The target was a PqqD family protein from Caldicellulosiruptor.

Target sequence: MPKYKQVKVDYRIFKNGYLFSNGIALNKTAFEIWECCREPVDENIIVKKFFEKYMPQSDEDKKMIIEDIKNCLNLLIEGNLIERIGK

Starting binder sequence: MSEDERVLRAIAAGLRLDRLEARRKGLSEEEVEKEVEEFLEEAKELAKKLGKVRVVIYYSSEQ

Modelled complex:
């Protein structure tokens, strides 16, 4: 199961987001996912945190949360803000 | 400057997640969409200050 760890990139805060020095801006939720990766973390741990936050009431809503987290992780990898590690 | 260096990339996550929370709390989905729109407008202003020629936005909900 792959783990994700943030790449240390400087950022500055603006009203509704975070601007990273490599030219990528994240909104609040994308930044929260990045913050979950301070230490190596698998997707399931991130999902658990977001289930605790959003309290989804249906399996459909749970699937949407999982899909959005997975897609955001892929975007963060493509942006070089996290890396996939592990065996 | 390469094409990639001339682009600011904006990643918006949580649009569907924020809608789920709004629905549960009885809040307006329009308020959630307004926040994302403000984020994009702010990213465009920052791109001008950084000398970028355009902003590309990526939504986790549309991947």
């Amino acid at each position: 199961m792959p783990k994700y760890k943030q790449v240390k990139v400087d950022y500055r805060i603006f009203k509704n987001g975070y601007l990273f020095s490599n030219g990528i801006a994240l909104n609040k939720t994308a930044f929260e996912i990045w913050e979950c990766c301070r230490e190596p973390v698998d997707e399931n741990i991130i999902v658990k945190k977001f289930f605790e936050k959003y309290m989804p009431q249906s399996d459909e809503d749970k699937k949407m949360i999982i899909e959005d987290i997975k897609n955001c992780l892929n975007l963060l990898i493509e942006g070089n803000l996290i890396e996939r590690i592990g065996k | 400057m390469s094409e990639d260096e001339r682009v600011l990339r904006a990643i918006a996550a949580g649009l569907r997640l924020d809608r789920l929370e709004a629905r549960r709390k009885g809040l307006s989905e329009e308020e959630v969409e307004k926040e994302v729109e403000e984020f994009l407008e702010e990213a465009k202003e920052l791109a001008k200050k950084l000398g970028k020629v355009r902003v590309v936005i990526y939504y986790s909900s549309e991947q």

Nobody measured binding here; every structure and effect we'll discuss is a computed prediction.

Let's begin with L8V and R9N, under which predicted binding suffered badly. On the binder's first strand, Arg9 had made backbone hydrogen bonds with the target's Gly23 and Ala25. Asn9 only grazed those residues, and Val8 lost the light contact Leu8 had made. Farther off, the binder's Ser60 let go of target Asn71 and Cys72. Weaker strand pairing was a plausible cause, though neither mutation could be singled out. The starting design remained the baseline.

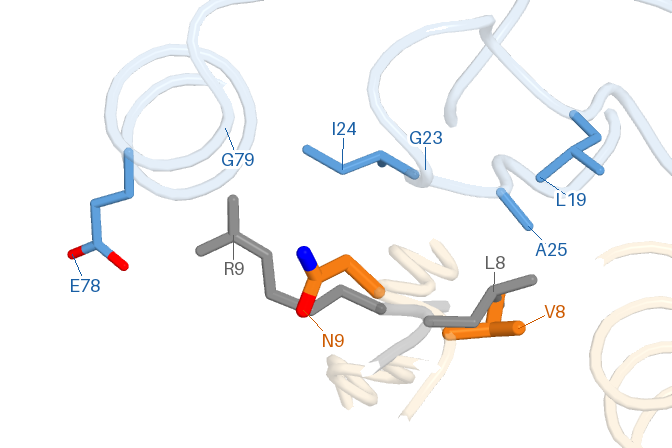
R9N and L8V near target Gly23, Ile24 and Ala25, with old side chains in gray, new ones in orange and target residues in blue. Here and below, any dashes link polar atoms that lie close in one sampled model; the description keeps to bonds found in a majority of the models.

In the next design, R9Y and R16G together raised predicted binding. Tyr9 kept the backbone bonds to target Gly23 and Ala25, while the binder's Met1 settled against target Ile24, Glu78 and Gly79. In the first helix, Gly16 gave up Arg16's packing against target Met64 and its salt bridges to Glu67 and Asp68. Exposed salt bridges often contribute little, so the new packing may have outweighed them. Both mutations entered the baseline.

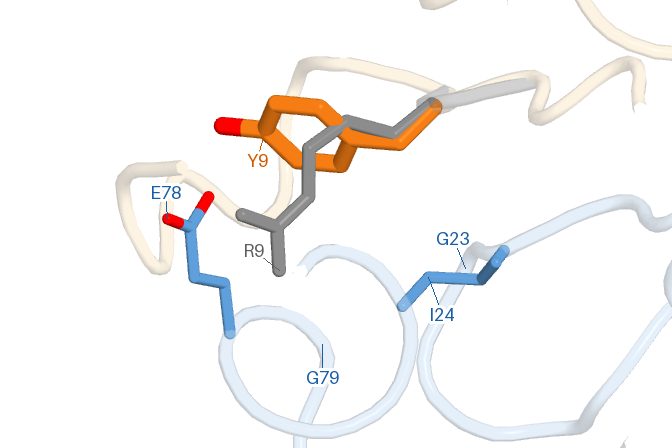
R9Y beside target Gly23, Ile24, Glu78 and Gly79.

The binder bearing R23E was predicted to fall far short of that baseline. Arg23, in the first helix, had formed a salt bridge with the target's Asp61, whereas Glu23 found no lasting partner. The mutation turned an attractive pair of charges into a repulsive one, which likely explained much of the loss. Arg23 stayed.

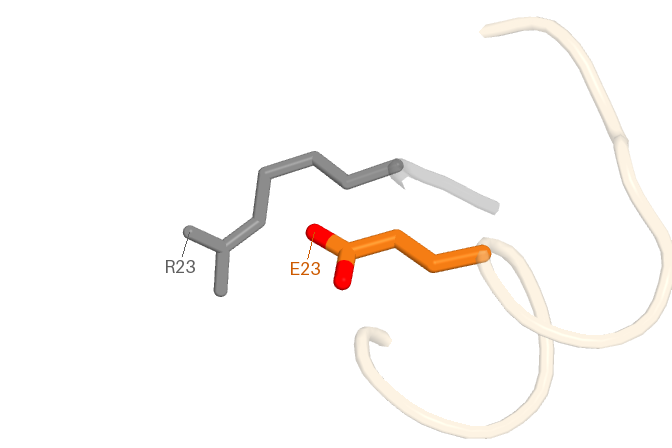
R23E, with the old binder laid onto the new pose.

It would seem that G14S with E42A left the modelled affinity much lower. In the loop before the first helix, Ser14 hydrogen-bonded to target Asp68, as the backbone of Gly14 had. In the second helix, Ala42 still lay against target Phe14 and Asn16, but a methyl group could not replace Glu42's hydrogen bonds to the side chain and backbone of Asn16. The binder's Glu38 lost its bond to Asn16 too. That polar network was the likelier culprit, and both mutations were dropped.

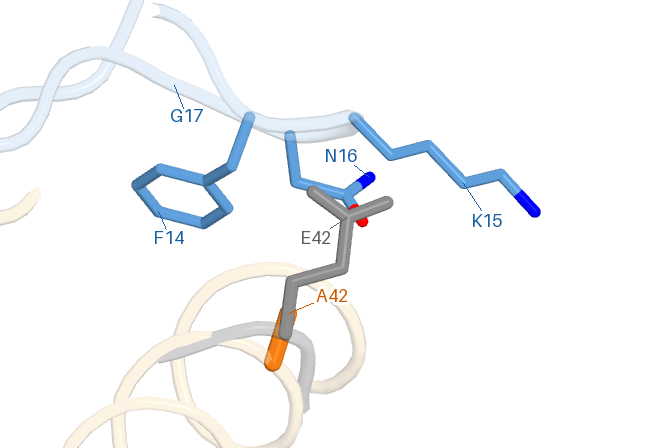
E42A beside target Phe14, Lys15, Asn16 and Gly17.

E3L, by the prediction, improved binding. Near the binder's amino terminus, Glu3 had hydrogen-bonded to target Asn80. Leu3 instead rested against target Ile24 and Gly79, taking over contacts from the binder's Met1. This patch apparently rewarded nonpolar cover more than a hydrogen bond that had to compete with water. Leu3 joined the baseline.

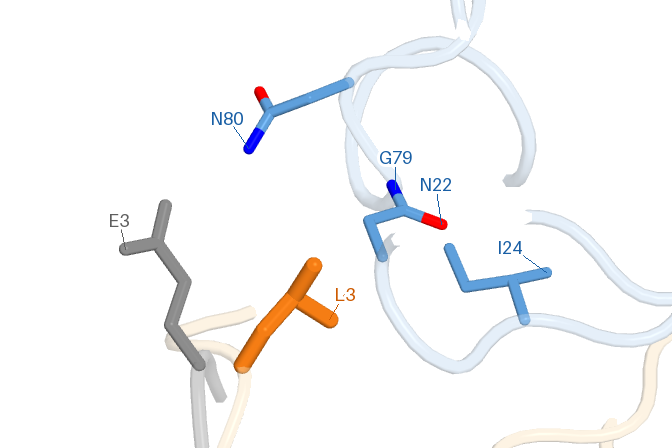
E3L among target Asn22, Ile24, Gly79 and Asn80.

For the variant with M1L and L50E, computed affinity held steady. Leu1 lost the contact Met1 had made with target Glu78. In the second helix, Leu50 had merely brushed target Leu19, and Glu50 now formed a salt bridge with target Arg12. The changes may have cancelled, or both may have mattered little. Neither was kept.

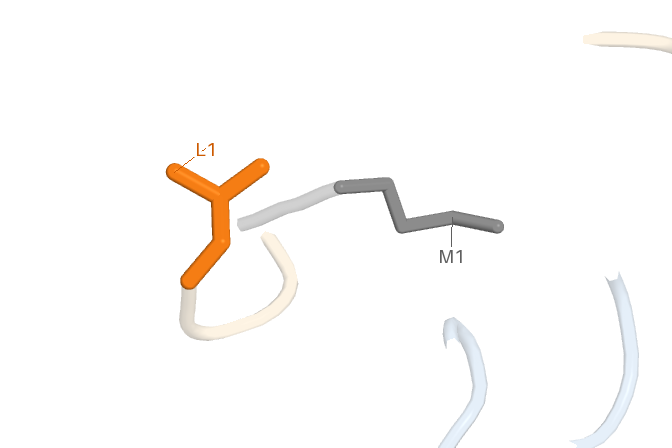
M1L, with the old binder superimposed on the new pose.

On the matter of A43V, predicted binding was essentially unaffected. Ala43, in the second helix, had made no persistent contact, and the larger valine only just reached target Phe14 and Ala25, presumably burying too little surface to help. A salt bridge between binder Glu35 and target Lys28 also disappeared at no evident cost. The baseline kept its alanine.

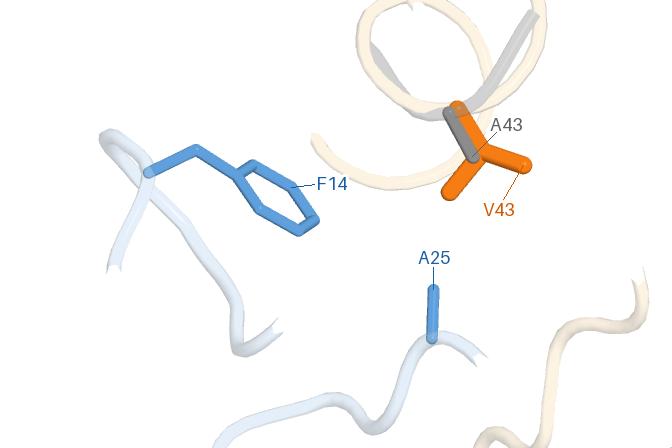
A43V near target Phe14 and Ala25.

Then came R24Q, which kept predicted binding steady. In this baseline, Arg24 of the first helix only skimmed target Tyr54, Met55 and Gln57, and Gln24 likewise skimmed Tyr54 and Met55. With no salt bridge at stake, the positive charge seemed dispensable. The mutation was not adopted from this design.

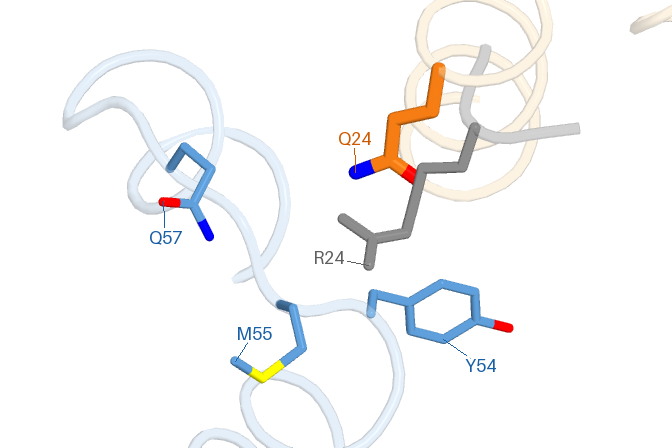
R24Q near target Tyr54, Met55 and Gln57.

The binder bearing L17E and E42Q underperformed the baseline by a wide margin in the prediction. From the first helix, Leu17 had nestled among the target's Phe50, Tyr54 and Ile65; Glu17 retained only Tyr54. Meanwhile Gln42 lay against target Phe14, Lys15 and Asn16, but without Glu42's hydrogen bonds. Placing a charge at a hydrophobic patch is usually costly, so either change could have done the damage, and neither went forward.

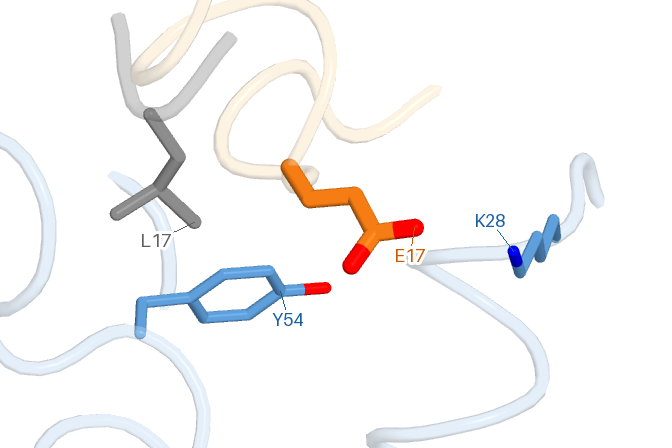
L17E near target Lys28 and Tyr54, with the old binder laid onto the new pose.

Y58T appeared to leave computed affinity where it was. Tyr58, on the second strand, had leaned against target Leu75, and threonine did the same. A small branched side chain seemed sufficient for that contact, but it brought no advantage, so Tyr58 remained.

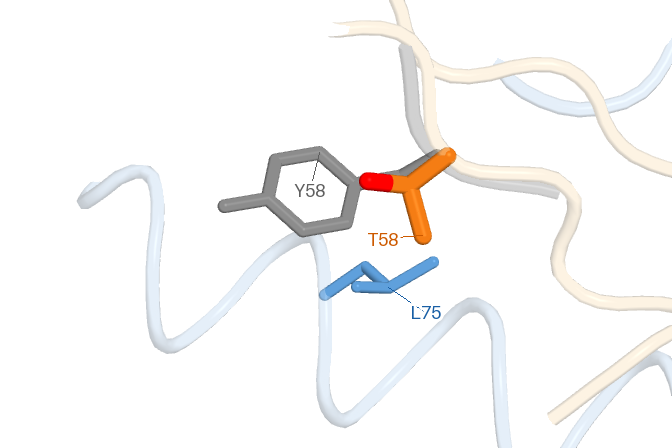
Y58T beside target Leu75.

L3S with L8V was predicted to impair binding severely. The small, polar Ser3 lost Leu3's hold on target Ile24 and Gly79, while Val8 stayed in the same faint contact with target Leu19, Gly23 and Ala25 as Leu8. Given the earlier gain from Leu3, its removal was the natural suspect. Notice, though, that L8V had now appeared in two poor designs, so we couldn't clear it. Both leucines stayed.

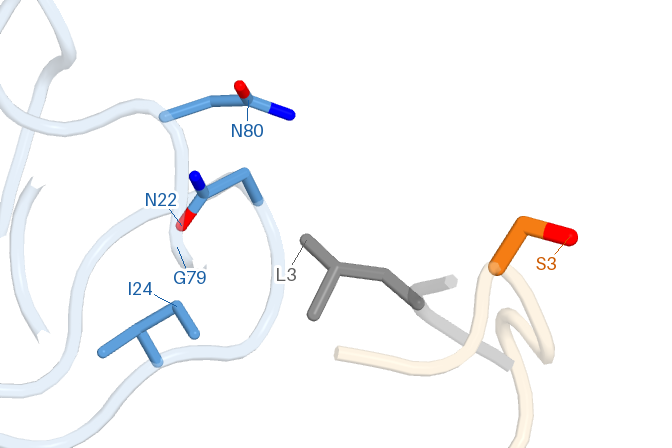
L3S near target Asn22, Ile24, Gly79 and Asn80.

For the Y9L and L15F variant, modelled affinity declined sharply. Leu9 preserved the backbone bonds to target Gly23 and Ala25 and even added packing against Ile24. In the first helix, Phe15 hardly reached target Asp68, just like Leu15. The link from binder Glu35 to target Lys28 broke, but that had been harmless before. The contacts did not explain this result, and the baseline stood.

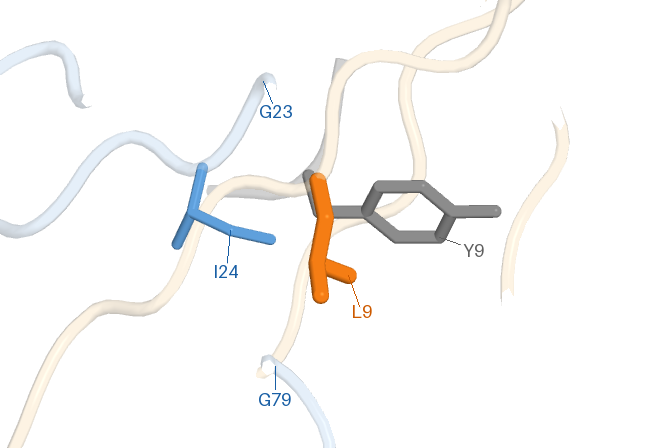
Y9L beside target Gly23, Ile24 and Gly79.

As for Y9N with Q63Y, predicted binding suffered heavily. Asn9 kept the backbone pairing this time, and the binder's terminal residue 63 had no stable contact as either glutamine or tyrosine. The losses lay elsewhere: binder Leu3 left target Ile24, and binder Ser60 lost its bond to target Asp68 and its packing against Asn71. Perhaps Tyr9 helped organize the binder around the interface, although it was never changed alone. Both mutations were discarded.

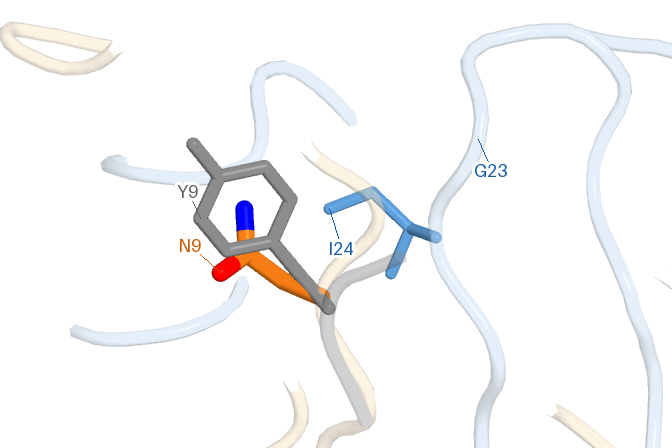
Y9N beside target Gly23 and Ile24.

Next, A12V together with R24Q raised predicted binding. On the first strand, Val12 touched target Asn27 as lightly as Ala12 had. Gln24 now hydrogen-bonded to the backbone of target Tyr54, which Arg24 had only brushed. Remember that R24Q alone had been neutral on this same baseline, so Val12 seemed to be needed, either by itself or in partnership. Valine favors strand conformations and may have steadied the binder. Both mutations passed into the baseline.

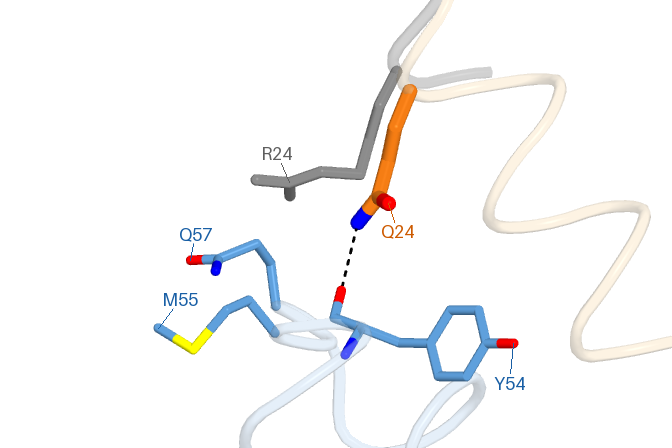
R24Q alongside target Tyr54, Met55 and Gln57.

The binder bearing L8H and F39T was computed to bind far more weakly than the new baseline. From the second helix, Phe39 had spread across target Phe14, Asn16, Gly17, Ala25, Leu26 and Asn27. Thr39 reached only Phe14 and Asn16, adding a bond to the latter's backbone. His8 gained a bond to the backbone of target Gly23, while binder Leu3 came away from target Ile24 and Gly79. New hydrogen bonds apparently could not repay the lost packing, and the design was set aside.

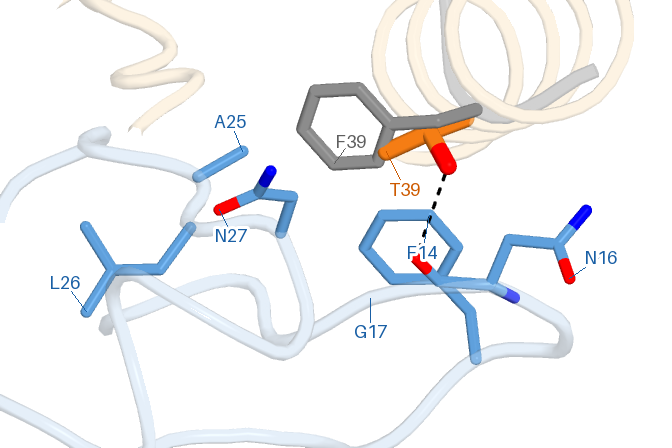
F39T among target Phe14, Asn16, Gly17, Ala25, Leu26 and Asn27.

It would seem that I11T with F39H left predicted affinity far lower. Ile11 had done two jobs on the first strand, fitting its side chain against target Ile24, Leu26 and Leu75 and pairing its backbone with Ala25 and Asn27. Thr11 merely grazed Asn27, and His39 covered only part of Phe39's footprint. The binder shifted on the target, and Tyr9 lost its backbone pairing as well. Making both hydrophobic anchors more polar probably unseated the strand. Neither mutation was retained.

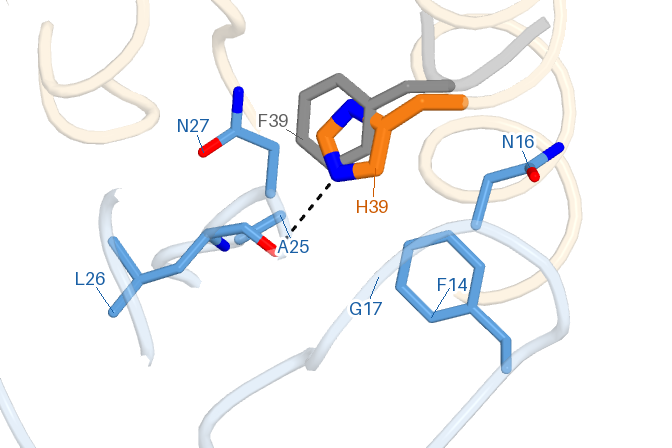
F39H among target Phe14, Asn16, Gly17, Ala25, Leu26 and Asn27.

G14A with E38Q made no real difference to predicted binding. Ala14 pressed against target Thr29 and Asp68, which Gly14 had scarcely reached, but its neighbor Ala13 lost contact with target Ala30. In the second helix, Gln38 stayed on the fringe of target Asn16, as Glu38 had. Small gains and losses may have balanced, and the baseline was unchanged.

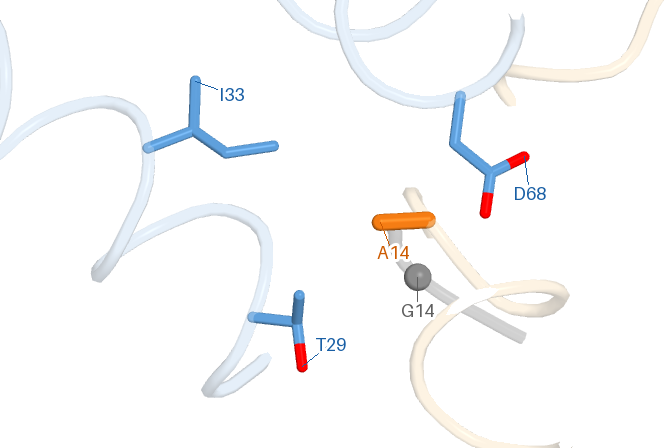
G14A near target Thr29, Ile33 and Asp68.

For the L46V variant, expected affinity held steady. Leu46, in the second helix, had sat against target Phe14, and the shorter valine still reached it. Other contacts rearranged, with binder Phe39 leaving Phe14 and binder Glu42 engaging target Lys15. Either aliphatic side chain seemed adequate, and Leu46 was kept.

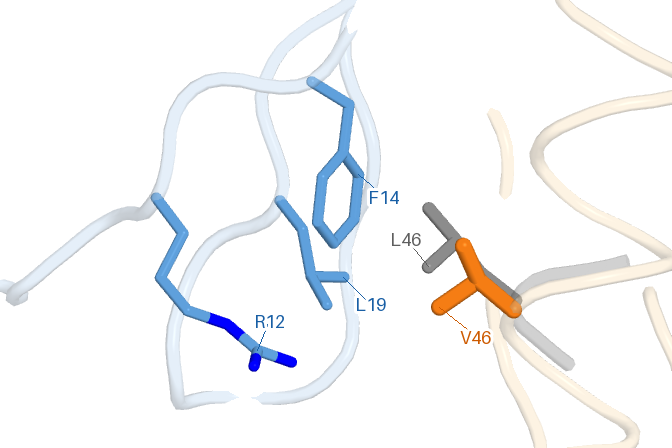
L46V near target Arg12, Phe14 and Leu19.

The best design overall therefore carried E3L, R9Y, A12V, R16G and R24Q. It was predicted to bind far better than the starting binder, with a confidently modelled interface.

Its sequence was: MSLDERVLYAIVAGLGLDRLEARQKGLSEEEVEKEVEEFLEEAKELAKKLGKVRVVIYYSSEQ

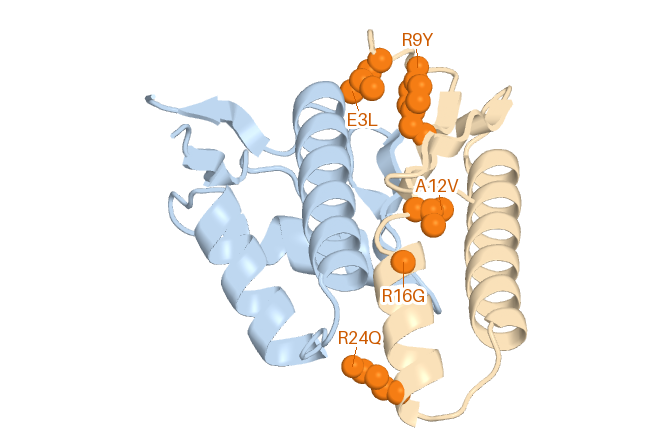
The whole final complex, with the target in pale blue, the binder in pale orange and side chains that differ from the start as orange spheres.

So what did this target want? The predictions favored a binder strand whose backbone, at positions 9 and 11, paired with target Gly23, Ala25 and Asn27, with tyrosine at 9 and valine at 12. Around it they favored hydrophobic anchors: Leu3 on target Ile24 and Gly79, Ile11 against target Ile24, Leu26 and Leu75, Leu17 among target Phe50, Tyr54 and Ile65, and the broad ring of Phe39 across the target's strands and the Asn16 loop. Among polar side chains, they favored a positive Arg23 opposite target Asp61 and Glu42 hydrogen-bonded to target Asn16. Single mutations supported Leu3 and Arg23; the other preferences were inferred from paired changes.

There was more freedom at binder positions 43, 46 and 58, and the arginines at 16 and 24 could be spared. What the predictions argued against was making the anchors small or polar, placing an acid opposite target Asp61, giving up the hydrogen bonds of Glu42, or loosening the strand pairing.